The target is a DinI family protein from Aeromonas, with this sequence: MILRIIIDKKQKLPNGTLEALQKEASRRLLTRWPALAIDVIRGQRNDVEVKRTTDEEKNAILEVVQEVWEDPDSWMPAS

The starting binder is a nanobody, numbered sequentially along its chain: QVQLVESGGGLVQAGGSLRLSCVVSGSVLILNPMGWYRQAPGKQRELVAAIDSADDTNYVDSVKGRFTISKDNAKKTVYLQMNSLKPEDTADYFCNLRLGIISGRSVWGQGTQVTVSS

Predicted starting complex, target first:
């Protein structure tokens, strides 16, 4: 099971944001999916890849990723 | 839950200027694109200006050179500076946030009325 979060390289973010996003996604997801490999990288555009899951598992993972994205005050670095 | 609050609308003479503000609850502005839309009576809501998280901007042709979108992430505010206003700019103006990493859902403010008299 693989989750890859791709952040547009042009997006201006506080230092440490990708590391913080990976940690928060792990915190919310690894309880239910302990074997999930979670990676956060820069790329050409925002994208989310979920591989080696059922469609139901993919949709549940994507919903949590969306919830994390909607609440940056809970995880994003202050600087 | 993310909320958007517009202000700065009003009545202005043609050729005048207004600055609209949209205050966003939470630190979501740094992550997500924002836009200003307008809706005149009997018309569909249309995009006026947009700004993304890389600060790239886009405008509908009818406002290019007259309107400027900008943002202040620290104040969680998006602005629309409207210069050289025309009667056809009369509309209810809404800010919009595309809240999501890929296919964001739209979050709308309640709108602020702009009326341009001749």

All structures and binding changes here are computed predictions, unconfirmed by measurement.

## Round 1

Binder Ser27 hydrogen-bonds to the target's Asp73, Ile30 rests against its Pro14 and Met76, and Ile101 contacts its Asn46, Val48 and Trp69. Do S27F, I30F and I101T leave the target more firmly bound?

No, far less firmly, the prediction says, and no reliable complex emerges. The bulky rings may crowd CDR1, or polar threonine may suit the greasy Val48 and Trp69 poorly. The starting design remains the parent sequence.

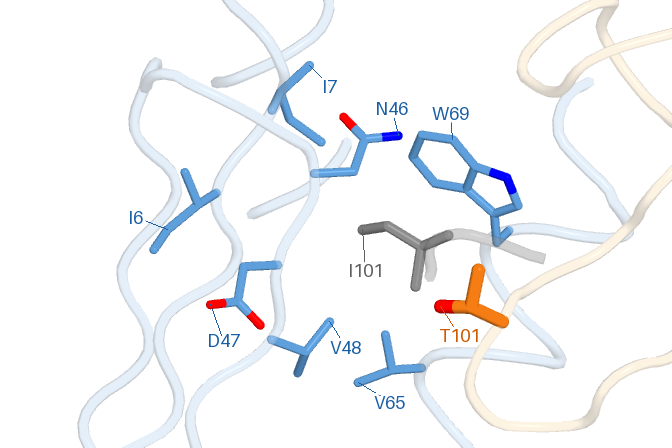
I101T overlaid on the parent's pose near target Asn46, Val48 and Trp69, with the old side chain gray, the new one orange and target residues blue. Here and below, any dashes link polar atoms that lie close in one sampled model; the text follows the consensus of the predictions, so the two can differ.

## Round 2

Binder Leu31 nestles against the target's Trp69, Pro72 and Met76, while Arg105 forms a salt bridge with target Glu70. Do L31V and R105N make the binder stickier?

No, it is predicted to be much less sticky, with no dependable placement, and both are dropped. Valine has a shorter reach and asparagine has no charge, so either could be responsible.

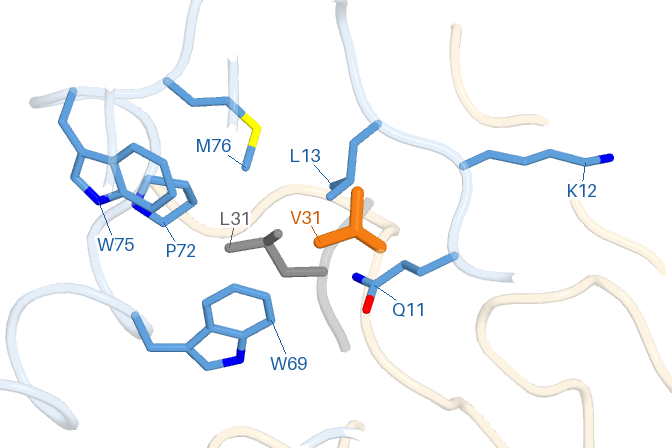
L31V beside target Trp69, Pro72 and Met76.

## Round 3

Binder Ile30 lies against the target's Pro14 and Met76, and Ser53 in CDR2 against its Gln11. Do I30L and S53N impair binding?

No, predicted binding improves, and this becomes the parent sequence. Leu30 keeps Met76 and gains a backbone hydrogen bond with Gln11. Asn53 still touches Gln11 and bonds backbone to backbone with target Lys12. The pair probably fastens this target loop better, though their shares are unknown.

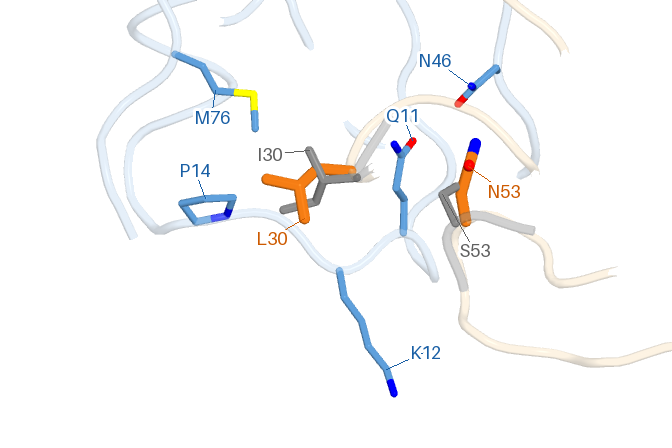
I30L and S53N with target Gln11, Lys12, Pro14 and Met76.

## Round 4

In CDR3, Ile102 leans on the target's Asp47 and Val48, while Ser103 has no lasting contact. True or false: I102V and S103T make a weaker binder?

False, predicted binding barely shifts, and the parent sequence stays. Val102 touches only Asp47 and Thr103 remains free, suggesting that isoleucine's extra carbon contributes little.

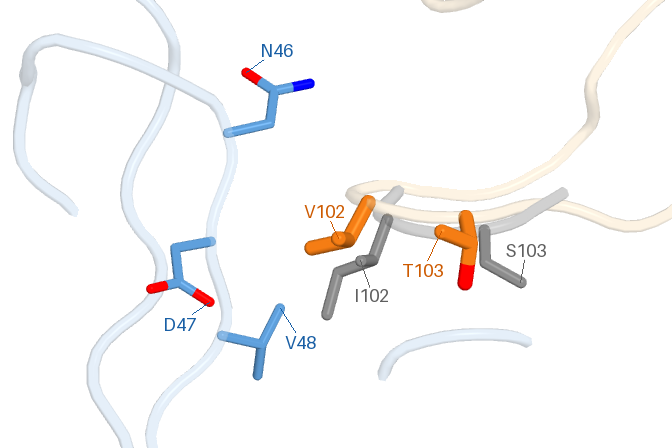
I102V and S103T near target Asn46, Asp47 and Val48.

## Round 5

Binder Ile101 sits among the target's Asn46, Val48 and Trp69, and Arg105 pairs with its Glu70. Do I101V and R105H affect binding?

They seem to: predicted binding weakens greatly, no convincing complex forms, and neither is kept. Valine may underfill the hydrophobic site, and histidine, short and mostly neutral, is a poor salt bridge partner.

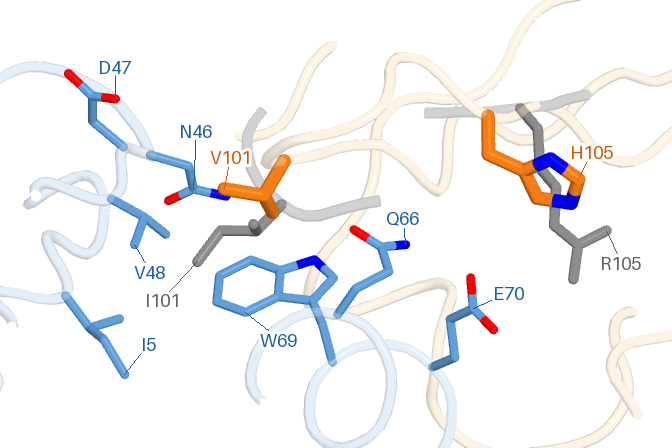
I101V and R105H with target Val48, Trp69 and Glu70.

## Round 6

Binder Ala54 touches the target's Lys10, and Arg105 pairs with its Glu70. Would A54G and R105K hold the target more firmly than the parent sequence does?

No, about as firmly in the model, so neither is adopted. Lys105 preserves the salt bridge, suggesting that a long, positive side chain is what counts. Gly54 only grazes Lys10, which gains a salt bridge with binder Asp56, while binder Asn53 loses its bond to target Lys12.

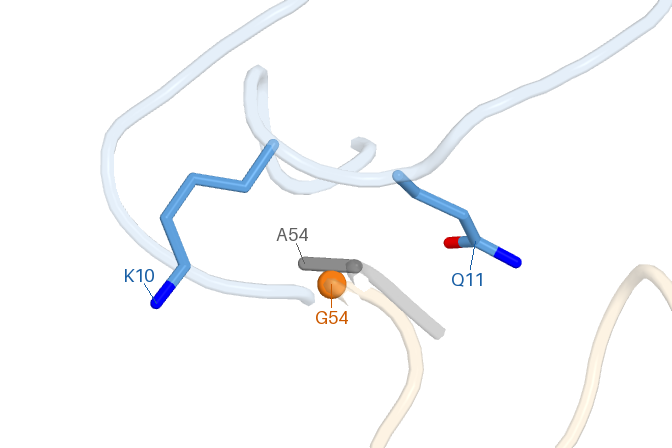
A54G beside target Lys10 and Gln11.

## Round 7

Binder Asn53 engages the target's Gln11 and Lys12, Gly100 skims its Gln66 and Trp69, and Arg105 meets its Glu70. Is the binder stickier with N53Y, G100F and R105Y?

No, the prediction makes it far less sticky and finds no trustworthy arrangement, so the parent sequence stands. Tyr105 cannot form the salt bridge, and a ring may not fit where glycine sat.

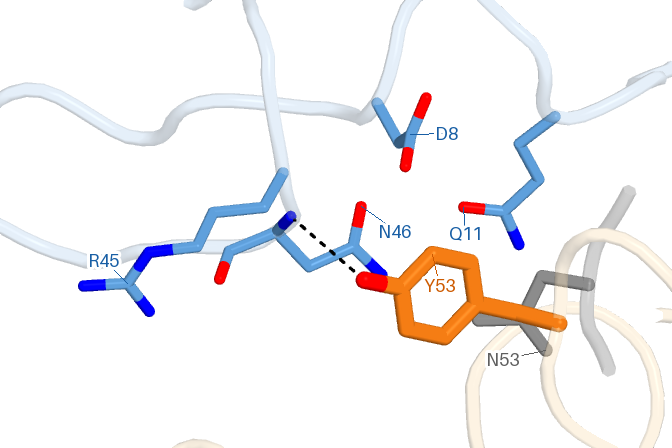
N53Y near target Asp8, Gln11, Arg45 and Asn46.

## Round 8

Binder Asp52 and Ser103 make no persistent contact, while Ile102 touches the target's Asp47 and Val48. Do D52T, I102V and S103T harm binding?

No, predicted binding is left intact, and the parent sequence is retained. Neither threonine engages the target, and Val102 keeps only Asp47. Since this matches round 4, the charge at position 52 appears dispensable.

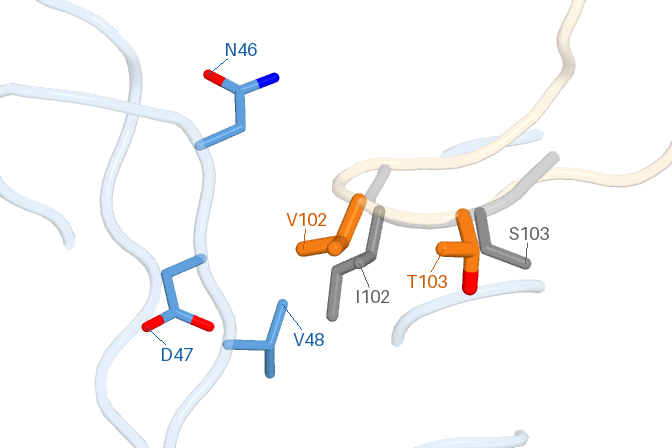
I102V and S103T alongside target Asp47 and Val48.

## Round 9

Binder Leu30 bonds through the backbone with the target's Gln11 and rests on its Met76, and Ile102 meets its Asp47 and Val48. Is it true that L30D and I102V weaken the binder?

True, it is predicted to be weaker, and the pair is discarded. Asp30 keeps both contacts and Val102 keeps Asp47, but binder Ser27 leaves target Pro72. Because I102V was tolerated earlier, the likelier cause is a charge placed against nonpolar Met76.

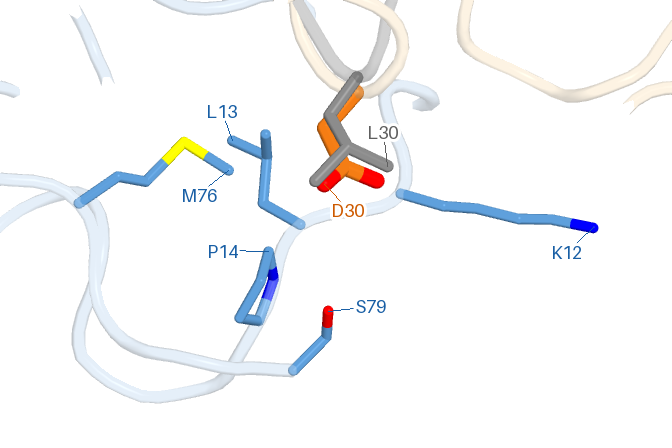
L30D near target Leu13, Pro14 and Met76.

## Round 10

Binder Ser27 touches the target's Pro72 and hydrogen-bonds to its Asp73. Leu99 lies against target Glu70, with a backbone bond to Gln66. Do S27K and L99R change how the binder binds?

Apparently so: predicted binding falls sharply, and neither is kept. Yet Lys27 contacts Pro72, Asp73 and Met76, and Arg99 forms a salt bridge with Glu70. The Gln66 bond passes to binder Ile101, and backbone bonds to target Lys12 and Asn46 disappear. These contacts do not readily explain so large a fall.

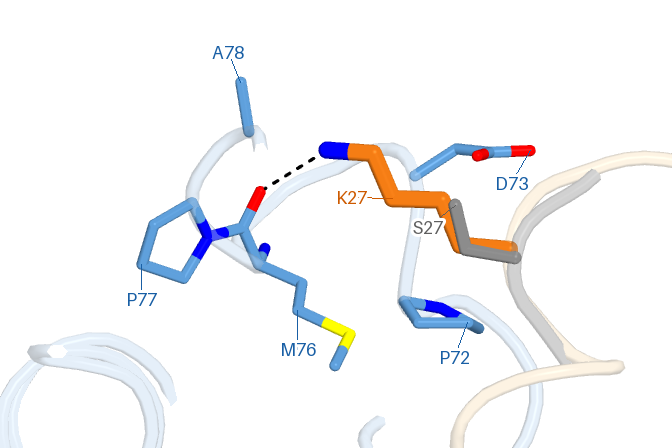
S27K with target Pro72, Asp73 and Met76.

## Round 11

Binder Gly26 brushes the target's Asp73, while Leu31 is surrounded by its Trp69, Pro72, Trp75 and Met76. Do you expect a firmer grip with G26L and L31H?

The predicted grip is much looser, with no credible complex, so both are set aside. Polar histidine probably suits this hydrophobic cluster badly, though losing glycine's flexibility could also disturb CDR1.

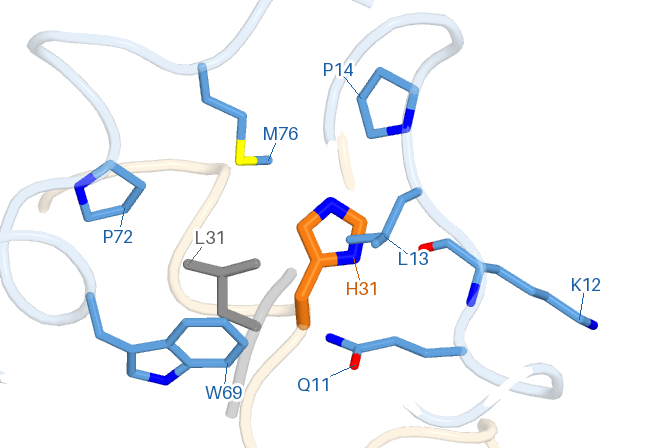
L31H overlaid on the parent's pose near target Trp69, Pro72 and Met76.

## Round 12

Binder Gly26 lies just by the target's Asp73, Leu31 occupies the cluster around its Trp69, and Ala54 touches its Lys10. Do G26M, L31F and A54K add stickiness?

No, the binder is predicted to be far less sticky and cannot be placed reliably, so nothing carries forward. Phenylalanine may be too large for the cluster, and Lys54 may repel Lys10.

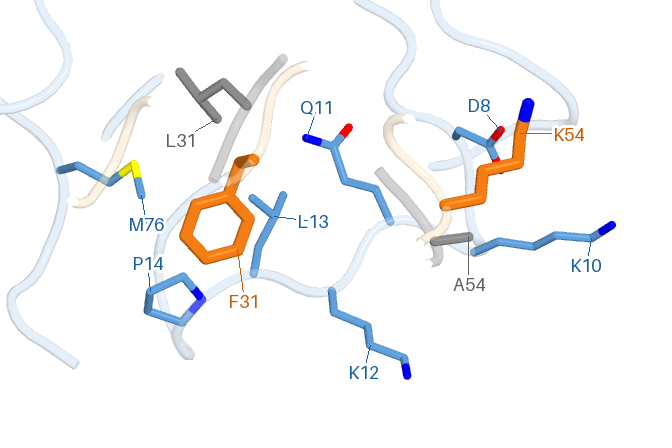
L31F and A54K overlaid on the parent's pose near target Lys10, Gln11 and Met76.

## Round 13

Leu29 in CDR1 has no stable target contact, and binder Ile102 rests on the target's Asp47 and Val48. Do L29F and I102V impair binding?

No, predicted binding improves, giving a new parent sequence. Phe29 also stays off the target and Val102 touches only Asp47, so the contacts offer no explanation. Earlier variants with I102V gained nothing, which hints that Phe29 helps indirectly, perhaps by shaping its loop.

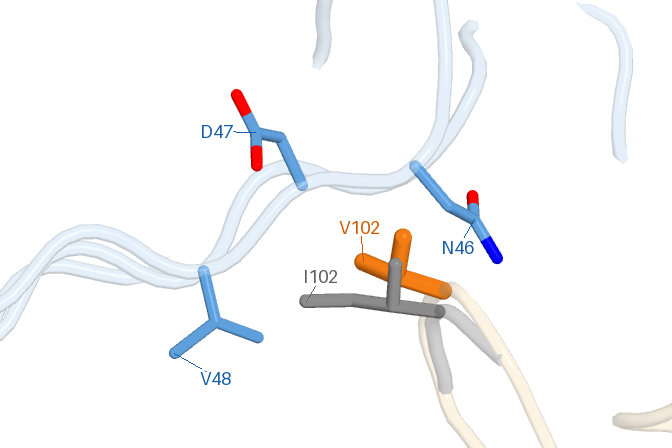
I102V next to target Asn46, Asp47 and Val48.

## Round 14

Binder Ser27 touches the target's Pro72 and hydrogen-bonds to its Asp73, while Ser103 and Gly104 have no regular partner. True or false: S27L, S103T and G104K give a weaker binder?

False, it is predicted to be stronger and becomes the parent sequence. Leu27 spreads over Pro72, Asp73 and target Met76, keeping the backbone bond to Asp73. Lys104 stays free, but CDR3 resettles. Thr103 and Ile101 make backbone bonds with target Gln66, as does Gly100 with target Trp69, replacing those from Leu99 to Gln66 and Ile101 to target Asn46. Val102 shifts from target Asp47 to Val48. Both the nonpolar cover and the reseated loop may contribute.

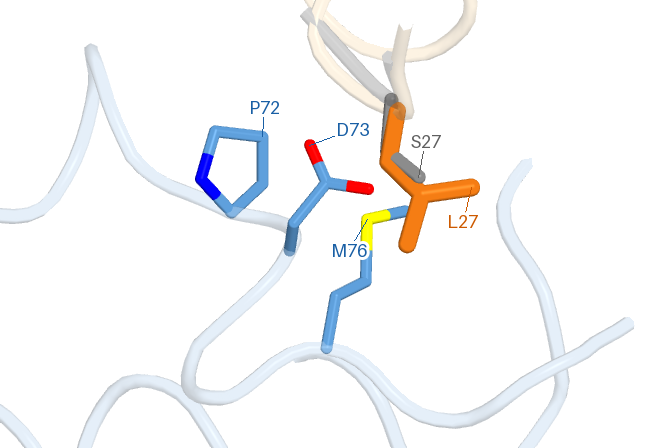
S27L against target Pro72, Asp73 and Met76.

## Round 15

Binder Leu27 covers the target's Pro72, Asp73 and Met76, while Leu31 and Gly100 make backbone bonds with its Gln11 and Trp69, respectively. Do L27V, L31P and G100Q affect binding?

They appear to: predicted binding is far weaker, no dependable complex forms, and the parent sequence stays. Proline lacks an amide hydrogen and restricts the backbone, while glutamine may crowd Trp69.

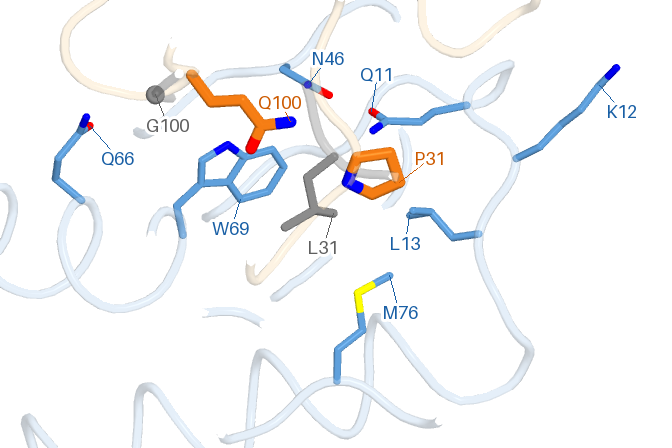
L31P and G100Q overlaid on the parent's pose near target Gln11, Gln66 and Trp69.

## Round 16

Binder Leu30 contacts the target's Gln11, Pro14 and Met76, Asn53 its Gln11 and Lys12, and Val102 its Val48, Leu62 and Gln66. Is the target held more firmly with L30I, N53L and V102L?

No, less firmly by prediction, and none is retained. Leu53 preserves asparagine's contacts, but Ile30 loses the Gln11 hydrogen bond and Leu102 keeps only Val48. Binder Ile101 also lets go of target Asn46 and Gln66. The lost contacts suggest that shape matters even among similar nonpolar residues.

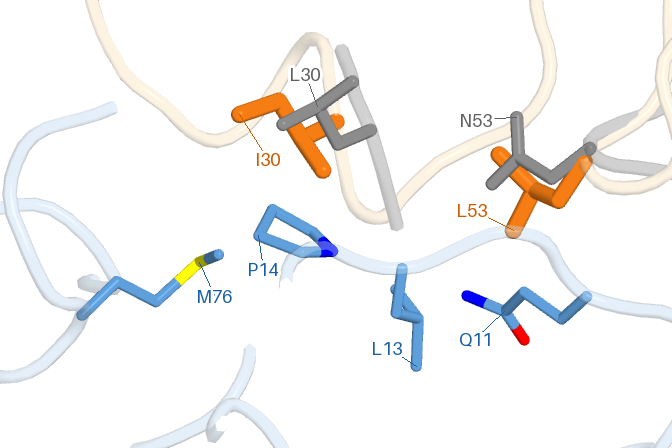
L30I and N53L with target Gln11, Pro14 and Met76.

## Round 17

Binder Leu31 bonds with the target's Gln11 and sits against its Trp69, while Asn53 meets its Gln11 and Lys12. Will L31P and N53F make a stickier binder?

No, a much less sticky one is predicted, with no convincing placement, and both are dropped. Proline may again distort CDR1, although the ring at 53 could share the blame.

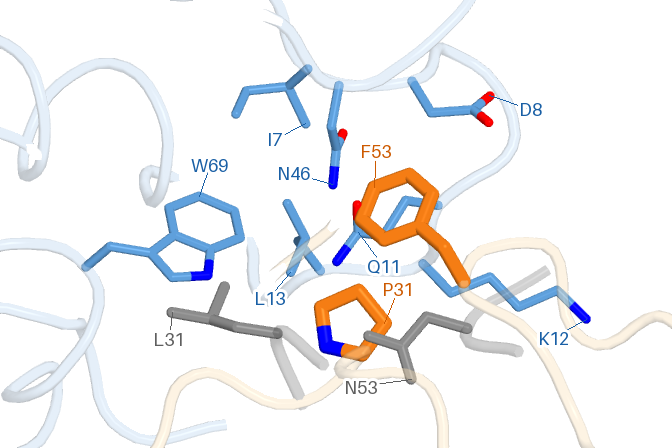
L31P and N53F overlaid on the parent's pose near target Gln11, Lys12 and Trp69.

## Round 18

Binder Leu31 touches the target's Trp69, Pro72, Trp75 and Met76, and Gly100 has a backbone bond with that same Trp69. Do L31I and G100M impair binding?

Yes, predicted binding is badly impaired, so the parent sequence stands. Ile31 trades Trp75 for target Leu13, and Met100 loses the Trp69 bond. Binder Leu30 releases target Gln11 and Pro14, and Ile101 touches target Gln66 without its hydrogen bond. Altered branching and added bulk probably unsettle both loops.

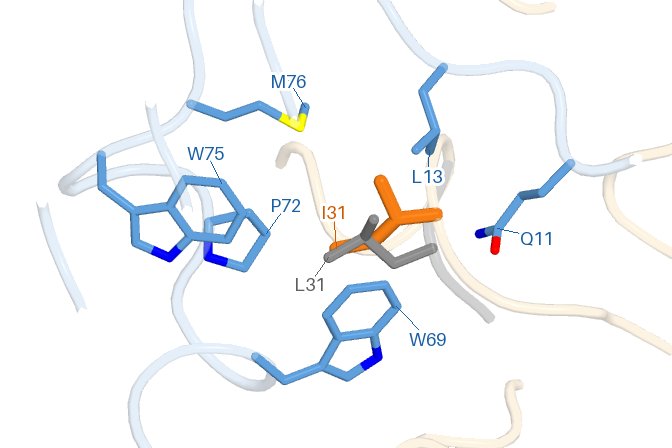
L31I among target Leu13, Trp69, Pro72, Trp75 and Met76.

## What the predictions favor

The best design comes from round 14 and is predicted to bind far better than the start. It carries S27L, L29F, I30L, S53N, I102V, S103T and G104K: QVQLVESGGGLVQAGGSLRLSCVVSGLVFLLNPMGWYRQAPGKQRELVAAIDNADDTNYVDSVKGRFTISKDNAKKTVYLQMNSLKPEDTADYFCNLRLGIVTKRSVWGQGTQVTVSS

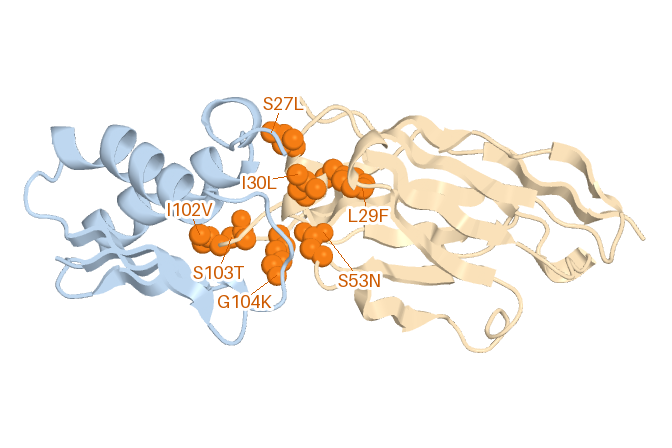
The final complex, with the target pale blue, the binder pale orange and the changed side chains as orange spheres.

The predictions favor leucines at binder positions 27, 30 and 31, covering the target's nonpolar surface around Trp69, Pro72 and Met76, with Asn32 hydrogen-bonding to Trp69. In CDR3 they favor glycine at 100, isoleucine at 101 and valine at 102, which lay the loop against target Val48 and Trp69 and allow backbone bonds to Gln66. Phe29 may help without touching the target.

Around this core, they favor complementary charges: binder Asp55 and Asp56 opposite target Lys12 and Lys10, and arginine or lysine at 105 opposite target Glu70. Binder Asn53 contributes a backbone bond to Lys12.

They disfavor replacing binder Leu31 or Ile101, enlarging Gly100, putting a negative charge at 30 or a ring at 53, and removing the charge at 105. Each of these came with other mutations, so the individual warnings remain inferences.